# Side-chain swaps in a nanobody against a Paenibacillus acyl carrier protein

The target is an acyl carrier protein from an unclassified Paenibacillus: MMTLPSSKAMTADLKHLIAEVIEKPELEYVLDMEQAIEEYGIDSMKIIRLIVLIESRFNIAFADEELVLDNFSTLQSIADKVLAKCGVHS

The starting nanobody, numbered sequentially along its chain, is: EVQLQESGGGLVQAGGSLRLSCAASGSTISTYIMGWYRQAPGKQREVVAVIIPTGRAFYVDSVKGRFTISRDNAKNTVYLQMNSLKPEDTAVYYCNVEDEEDYSRSEWGKGTLVTVSS

A model of the two together, with the target as the first chain:
């Protein structure tokens, strides 16, 4: 069934992508959405990889103006940006 | 293995401009993620700008709109155009290359000093 993901499903997908990017799939279910992502060893290059994977997984595109690395500092802030891009079309 | 040589640093007045260059040798950079980082005295090295193989650029907020990262694959070189410079931009600027698929394959240049006078 083709429906837009719920906020919960989106969060689960994001945790999966993050675990892939940090190459520690065992952490997928223990990630804290409110913790700074740098505390999981996610550097600027991993943030960039994550943004690209998010665009592909959710079929969205961030504008060049939105590509400010400081704005992707927590998993929740990332989830909020994804929801904003997806929510207009549901 | 990739070797990186930065150039273009120097002393410049606030409001001025500089262009940093990072020449790579030992391998082509067309498939690598390239970046500029900086380290001010007594501070940790921080990211400034990153460009990925597709040509998309990512910046920190403090430089967005003032700095531009670009690459010239034919010259195997990455640039950082720095406009509207502020004294807070004073730092040693480092070029970095990373393999898109293998983070352990990262190389750094020796750095080039940028001093912005008030």

All structures and binding effects described here come from computation, not from experiment.

1. I33M, in CDR1, ranks better than the starting design. The binder's Ile33 touches only Met45 of the target, whereas Met33 also reaches Ile48 and Arg49. The longer, flexible side chain probably covers more of this helical surface. The variant becomes the current lead.

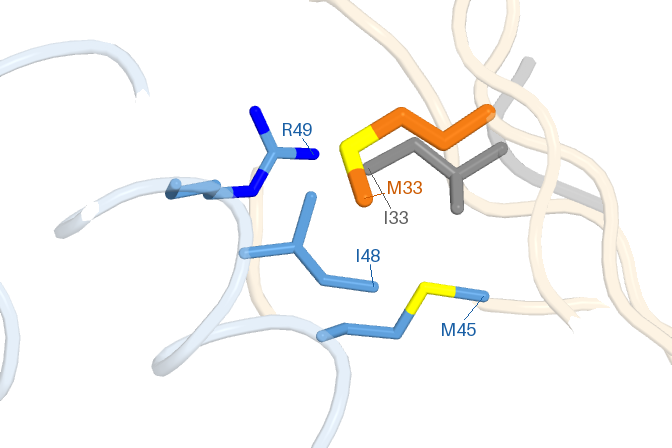
I33M beside the target's Met45, Ile48 and Arg49, with the old side chain in gray, the new one in orange and target residues in blue. In every panel, a dashed line is a polar contact in that particular model; only those that persist from model to model count as bonds in the text.

2. Y59A, in CDR2, is predicted to impair binding severely. The binder's Tyr59 forms backbone-to-backbone hydrogen bonds with the target's Leu67 and Leu69, but with alanine the complex cannot be modelled reliably. Alanine has the same backbone groups, so a larger side chain may be needed to hold this segment in place.

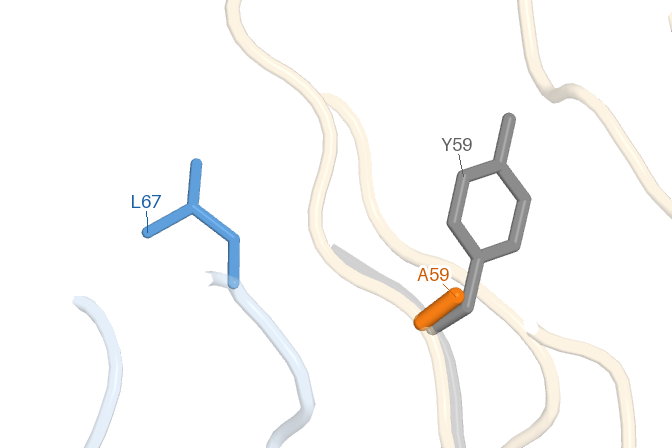
Y59A with the target's Leu67.

3. F58L, in CDR2, ranks far worse. The binder's Phe58 sits against a hydrophobic patch formed by the target's Ile48, Ile51, Leu67 and Leu69, and the leucine variant has no dependable binding orientation. Greasiness alone seems insufficient here, and the ring's size and shape probably matter.

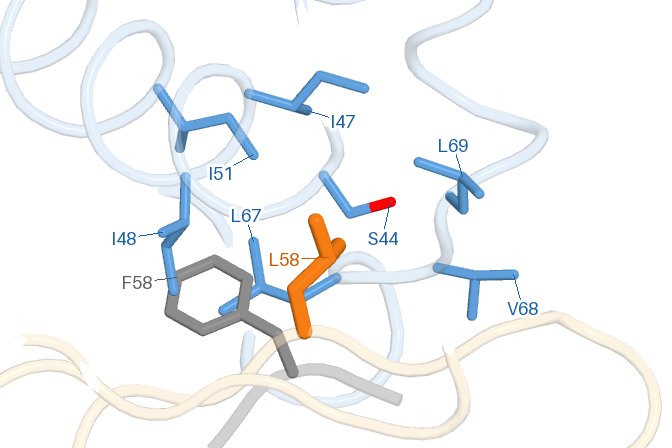
F58L among target residues including Ile48, Ile51, Leu67 and Leu69.

4. M34I/Y103P is expected to be a stronger binder. In CDR1, Met34 grazes the target's Met45, while Ile34 makes no lasting contact. In CDR3, Pro103 rests against the target's Arg49, as Tyr103 does. Proline might stiffen the loop, but the contacts do not explain the gain, and neither swap can be credited alone. Both enter the current lead.

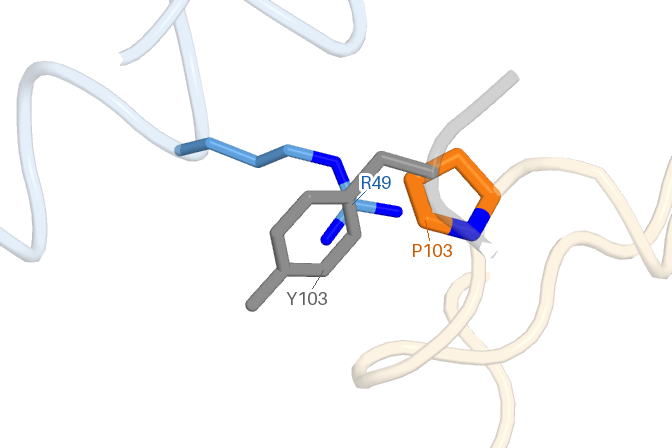
Y103P with the target's Arg49.

5. E100Q, in CDR3, leaves the ranking about the same. Glutamate and glutamine both hydrogen-bond to the target's Arg49 through their backbone, which may be why the negative charge is dispensable. The current lead keeps Glu100.

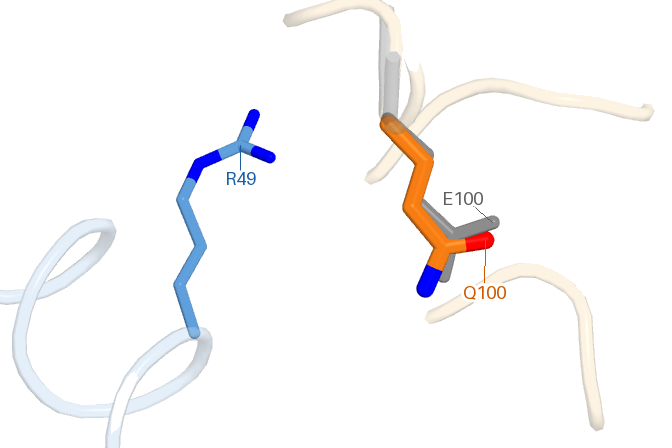
E100Q with the target's Arg49.

6. Y59R is predicted to improve binding. The binder's Arg59 preserves the backbone pairing with the target's Leu67 and Leu69, and its side chain adds hydrogen bonds to the target backbone at Asp64 and Leu67. A long hydrogen-bond donor plausibly suits these exposed carbonyls. Nearby, the binder's Lys64 shifts its hydrogen bond from the target's Asp64 to Glu65, and the binder's Asp61 loses touch with the target's Val68. Arg59 joins the current lead.

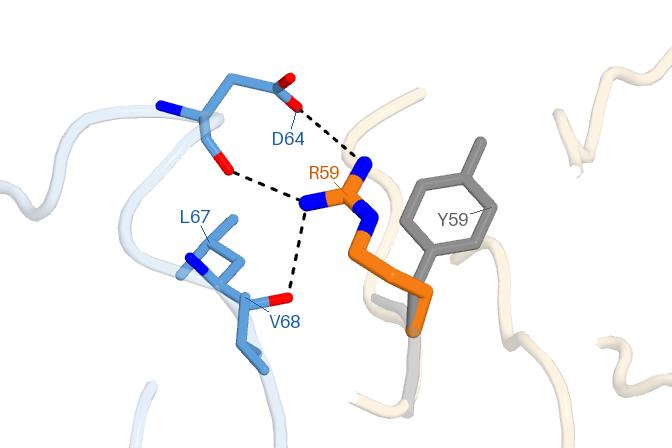
Y59R with the target's Asp64, Leu67 and Val68.

7. For G35N, in CDR1, the predicted effect is strongly negative. Either residue only brushes the target's Met45, but the surroundings change. The binder's Met33 leaves the target's Arg49, Val50 leaves Met45, and Glu98 loses its salt bridge to Arg49. A new contact between the binder's Arg59 and the target's Val68 does not compensate. Adding a side chain here probably crowds the neighbors.

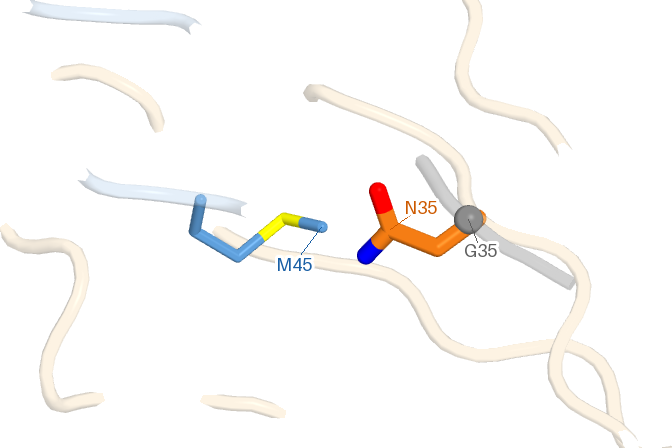
G35N with the target's Met45.

8. A57R, in CDR2, ranks level with the current lead. Ala57 lies at the fringe of the target's Leu67, and arginine adds only a glancing contact with the target's Asp64. The new charge seems to find no firm partner, and alanine stays.

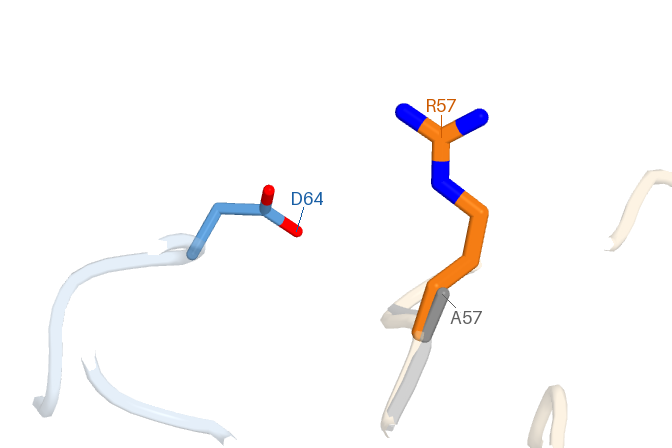
A57R with the target's Asp64.

9. M33I/R59Y is expected to be a much weaker binder. Ile33 keeps the target's Met45 but gives up Ile48 and Arg49. Tyr59 keeps the backbone pairing but lacks arginine's extra hydrogen bonds, and the bond from the binder's Lys64 to the target's Glu65 also disappears. The pair undoes two swaps that each helped separately, so both reversals probably contribute.

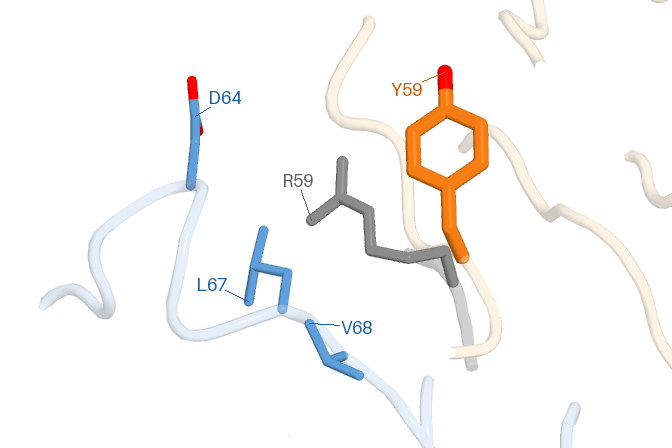
R59Y with the target's Asp64, Leu67 and Val68.

10. The predicted effect of A57D is neutral. Aspartate, like alanine, only skims the target's Leu67. The binder's Arg59 gains a contact with that leucine, while its Arg56 loses a hydrogen bond to the target's Phe62 backbone. With either charge tolerated, position 57 looks peripheral, and Ala57 is retained.

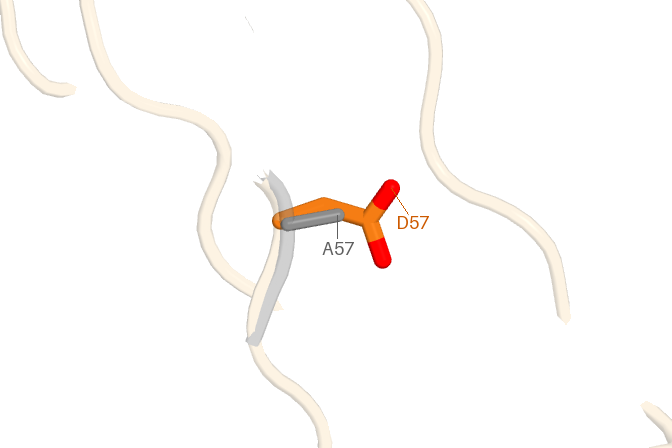
A57D, with no target residue near enough to draw.

11. R59L ranks worse. Leucine maintains the backbone pairing with the target's Leu67 and Leu69, but its hydrocarbon side chain cannot donate hydrogen bonds to the backbone of Asp64 and Leu67. This supports the idea that arginine's advantage comes from its polar tip.

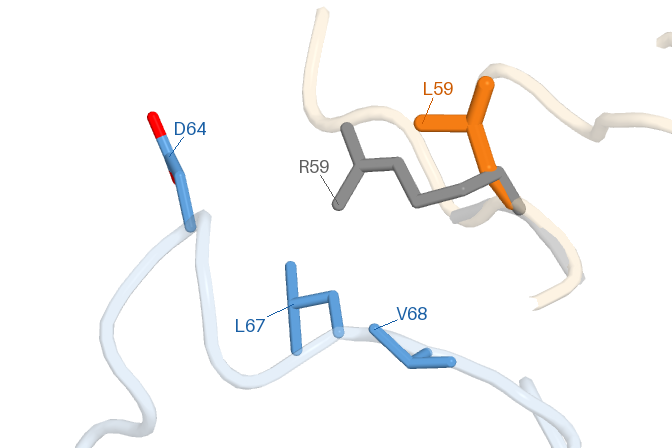
R59L with the target's Asp64, Leu67 and Val68.

12. I34L makes no appreciable difference to predicted binding. Both isomers have only marginal contact with the target's Met45, so moving the branch point probably alters little at the interface. Ile34 remains.

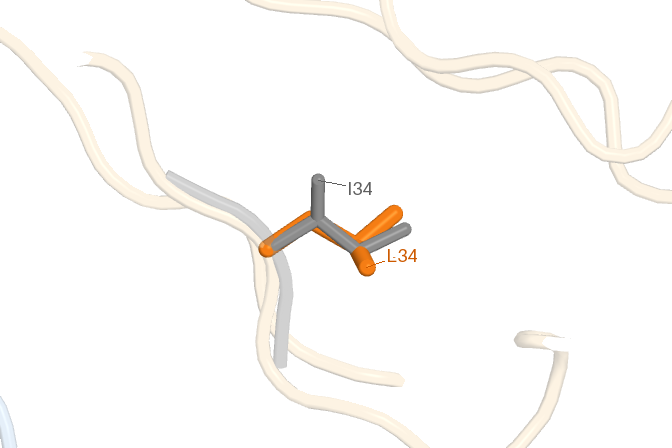
I34L, with no target residue close enough to show.

13. E100S ranks about the same as the current lead. Serine makes the same backbone hydrogen bond to the target's Arg49 as glutamate and glutamine, suggesting that side-chain length matters as little as charge. The swap is not kept.

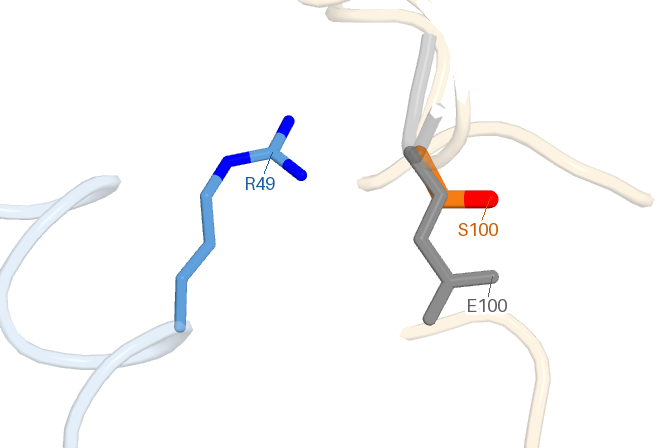
E100S with the target's Arg49.

14. With I34D, predicted binding is essentially unchanged. Aspartate has no persistent target contact, but isoleucine offers very little to lose. This position typically faces the nanobody's core, where a charge could harm folding, so a level ranking says little about stability. Isoleucine is retained.

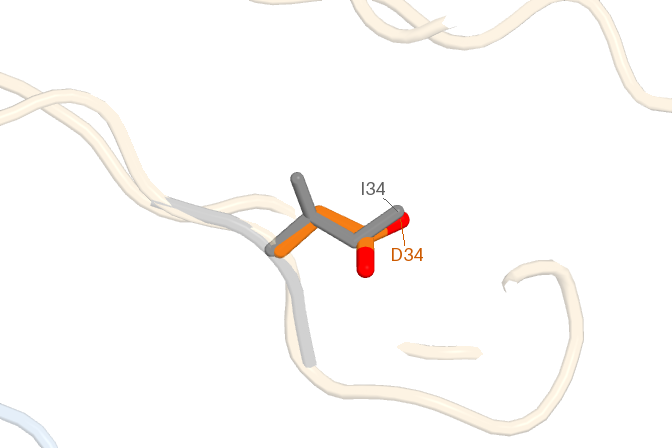
I34D, with no target residue within drawing range.

15. R56I, in CDR2, is predicted to impair binding. The binder's Arg56 forms a salt bridge with the target's Glu55 and a hydrogen bond to its Phe62 backbone. Isoleucine can make neither and only grazes Glu55 and Leu67. This edge of the site appears to favor a long, positively charged side chain.

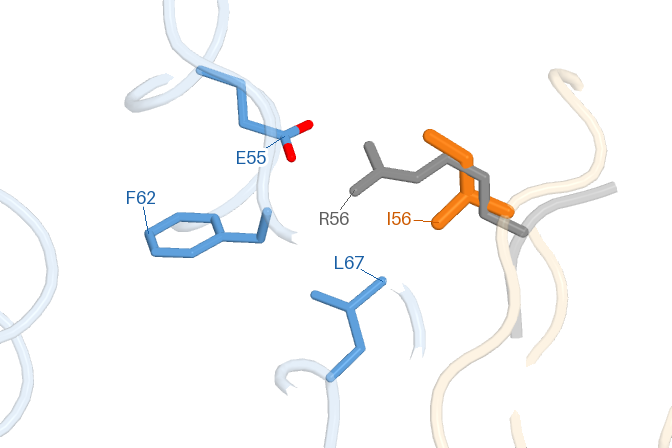
R56I with the target's Glu55, Phe62 and Leu67.

16. F58R/D99Q ranks far worse, and no trustworthy complex emerges. In the current lead, Phe58 covers the target's hydrophobic patch, and Asp99 in CDR3 bonds through its backbone to the target's Arg49. Placing a charge against that patch is the likelier cause, although the two effects cannot be separated.

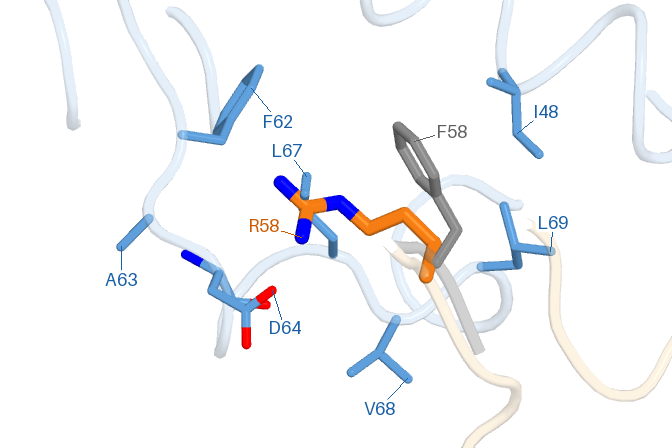
F58R, laid onto the current lead's pose, among target residues including Ile48, Leu67 and Leu69.

17. A57R/F58L is expected to be a weaker binder. Arg57 now forms a salt bridge with the target's Asp64, while Leu58 touches the target's Ile47, Ile48, Leu67, Val68 and Leu69 but misses Ile51. The binder's Ile52, Arg59 and Val60 gain contacts, yet its Met33 loses the target's Ile48, Val47 loses Leu69, and Glu98 loses the Arg49 salt bridge. Arg57 may help anchor a pose that F58L lacked in an earlier lead, but the rearranged interface still falls short.

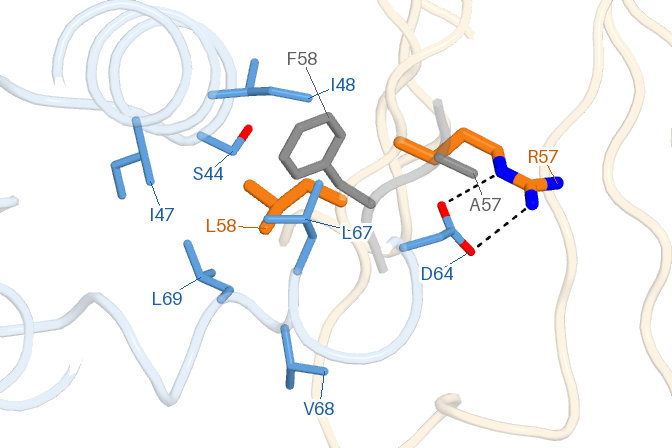
A57R/F58L with target residues including Ile47, Ile48, Asp64, Leu67 and Leu69.

18. The predicted effect of R56N/A57M is strongly negative, with no reliable placement on the target. Asparagine is uncharged and shorter than Arg56, which bonds to the target's Glu55 and Phe62, while methionine adds bulk near the target's Leu67. Earlier single swaps point to the loss of Arg56 as the likelier cause, but Met57 may contribute.

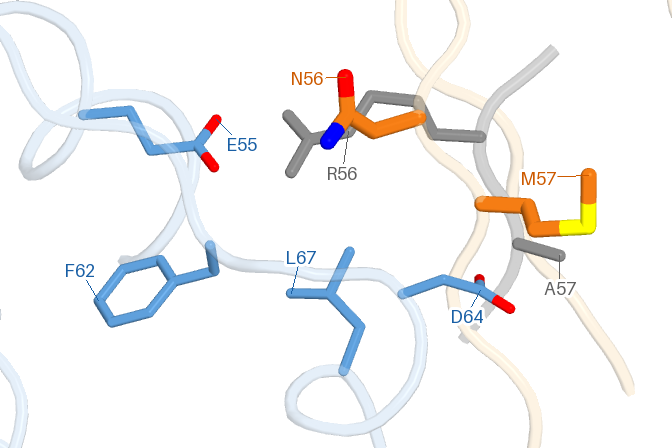
R56N/A57M with the target's Glu55, Phe62, Asp64 and Leu67.

19. N96Y, in CDR3, ranks neither better nor worse. Tyrosine lies against the target's Met45, which asparagine only brushes. The added contact brings no predicted benefit, for reasons the contacts do not reveal, and Asn96 stays.

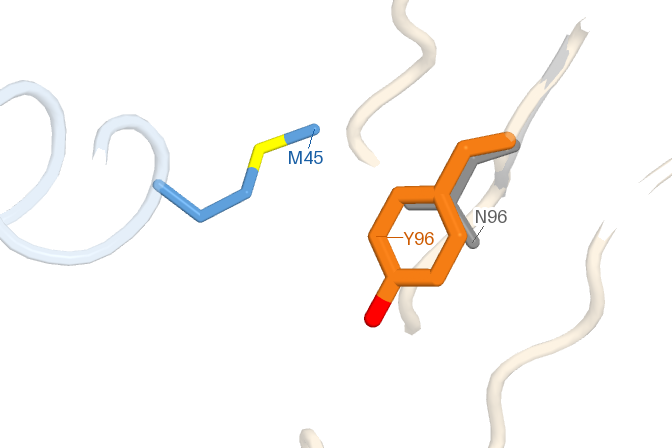
N96Y with the target's Met45.

The best design overall is variant 6, which carries I33M/M34I/Y59R/Y103P, ranks far better than the start and has a confidently predicted interface.

Its sequence is: EVQLQESGGGLVQAGGSLRLSCAASGSTISTYMIGWYRQAPGKQREVVAVIIPTGRAFRVDSVKGRFTISRDNAKNTVYLQMNSLKPEDTAVYYCNVEDEEDPSRSEWGKGTLVTVSS

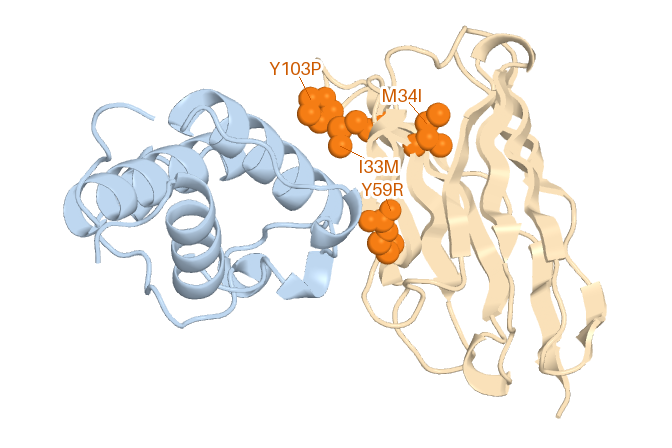
The final complex, with the target in pale blue, the binder in pale orange and side chains that differ from the start as orange spheres.

Against this target, the predictions favor a hydrophobic center with polar anchors around it. The binder's Phe58 covers the target's Ile48, Ile51, Leu67 and Leu69, and the long, flexible Met33 spans Met45, Ile48 and Arg49. The binder's Val47 and Val50 extend this surface, though neither was varied.

At the edges, the predictions favor arginine at two binder positions. Arg56 reaches the target's Glu55 and the Phe62 backbone. Arg59 pairs its own backbone with the target's Leu67 and Leu69 while its tip bonds to the backbone of Asp64 and Leu67. CDR3 surrounds the target's Arg49 with a salt bridge from Glu98, backbone hydrogen bonds from Asp99 and Glu100, and the ring of Pro103.

Binder positions 34, 57, 96 and 100 tolerate the single swaps tried in the current lead, without predicted gain. The predictions argue against replacing the ring at 58, shrinking 59 to alanine, giving up either arginine, returning to isoleucine at 33, or crowding the space at Gly35.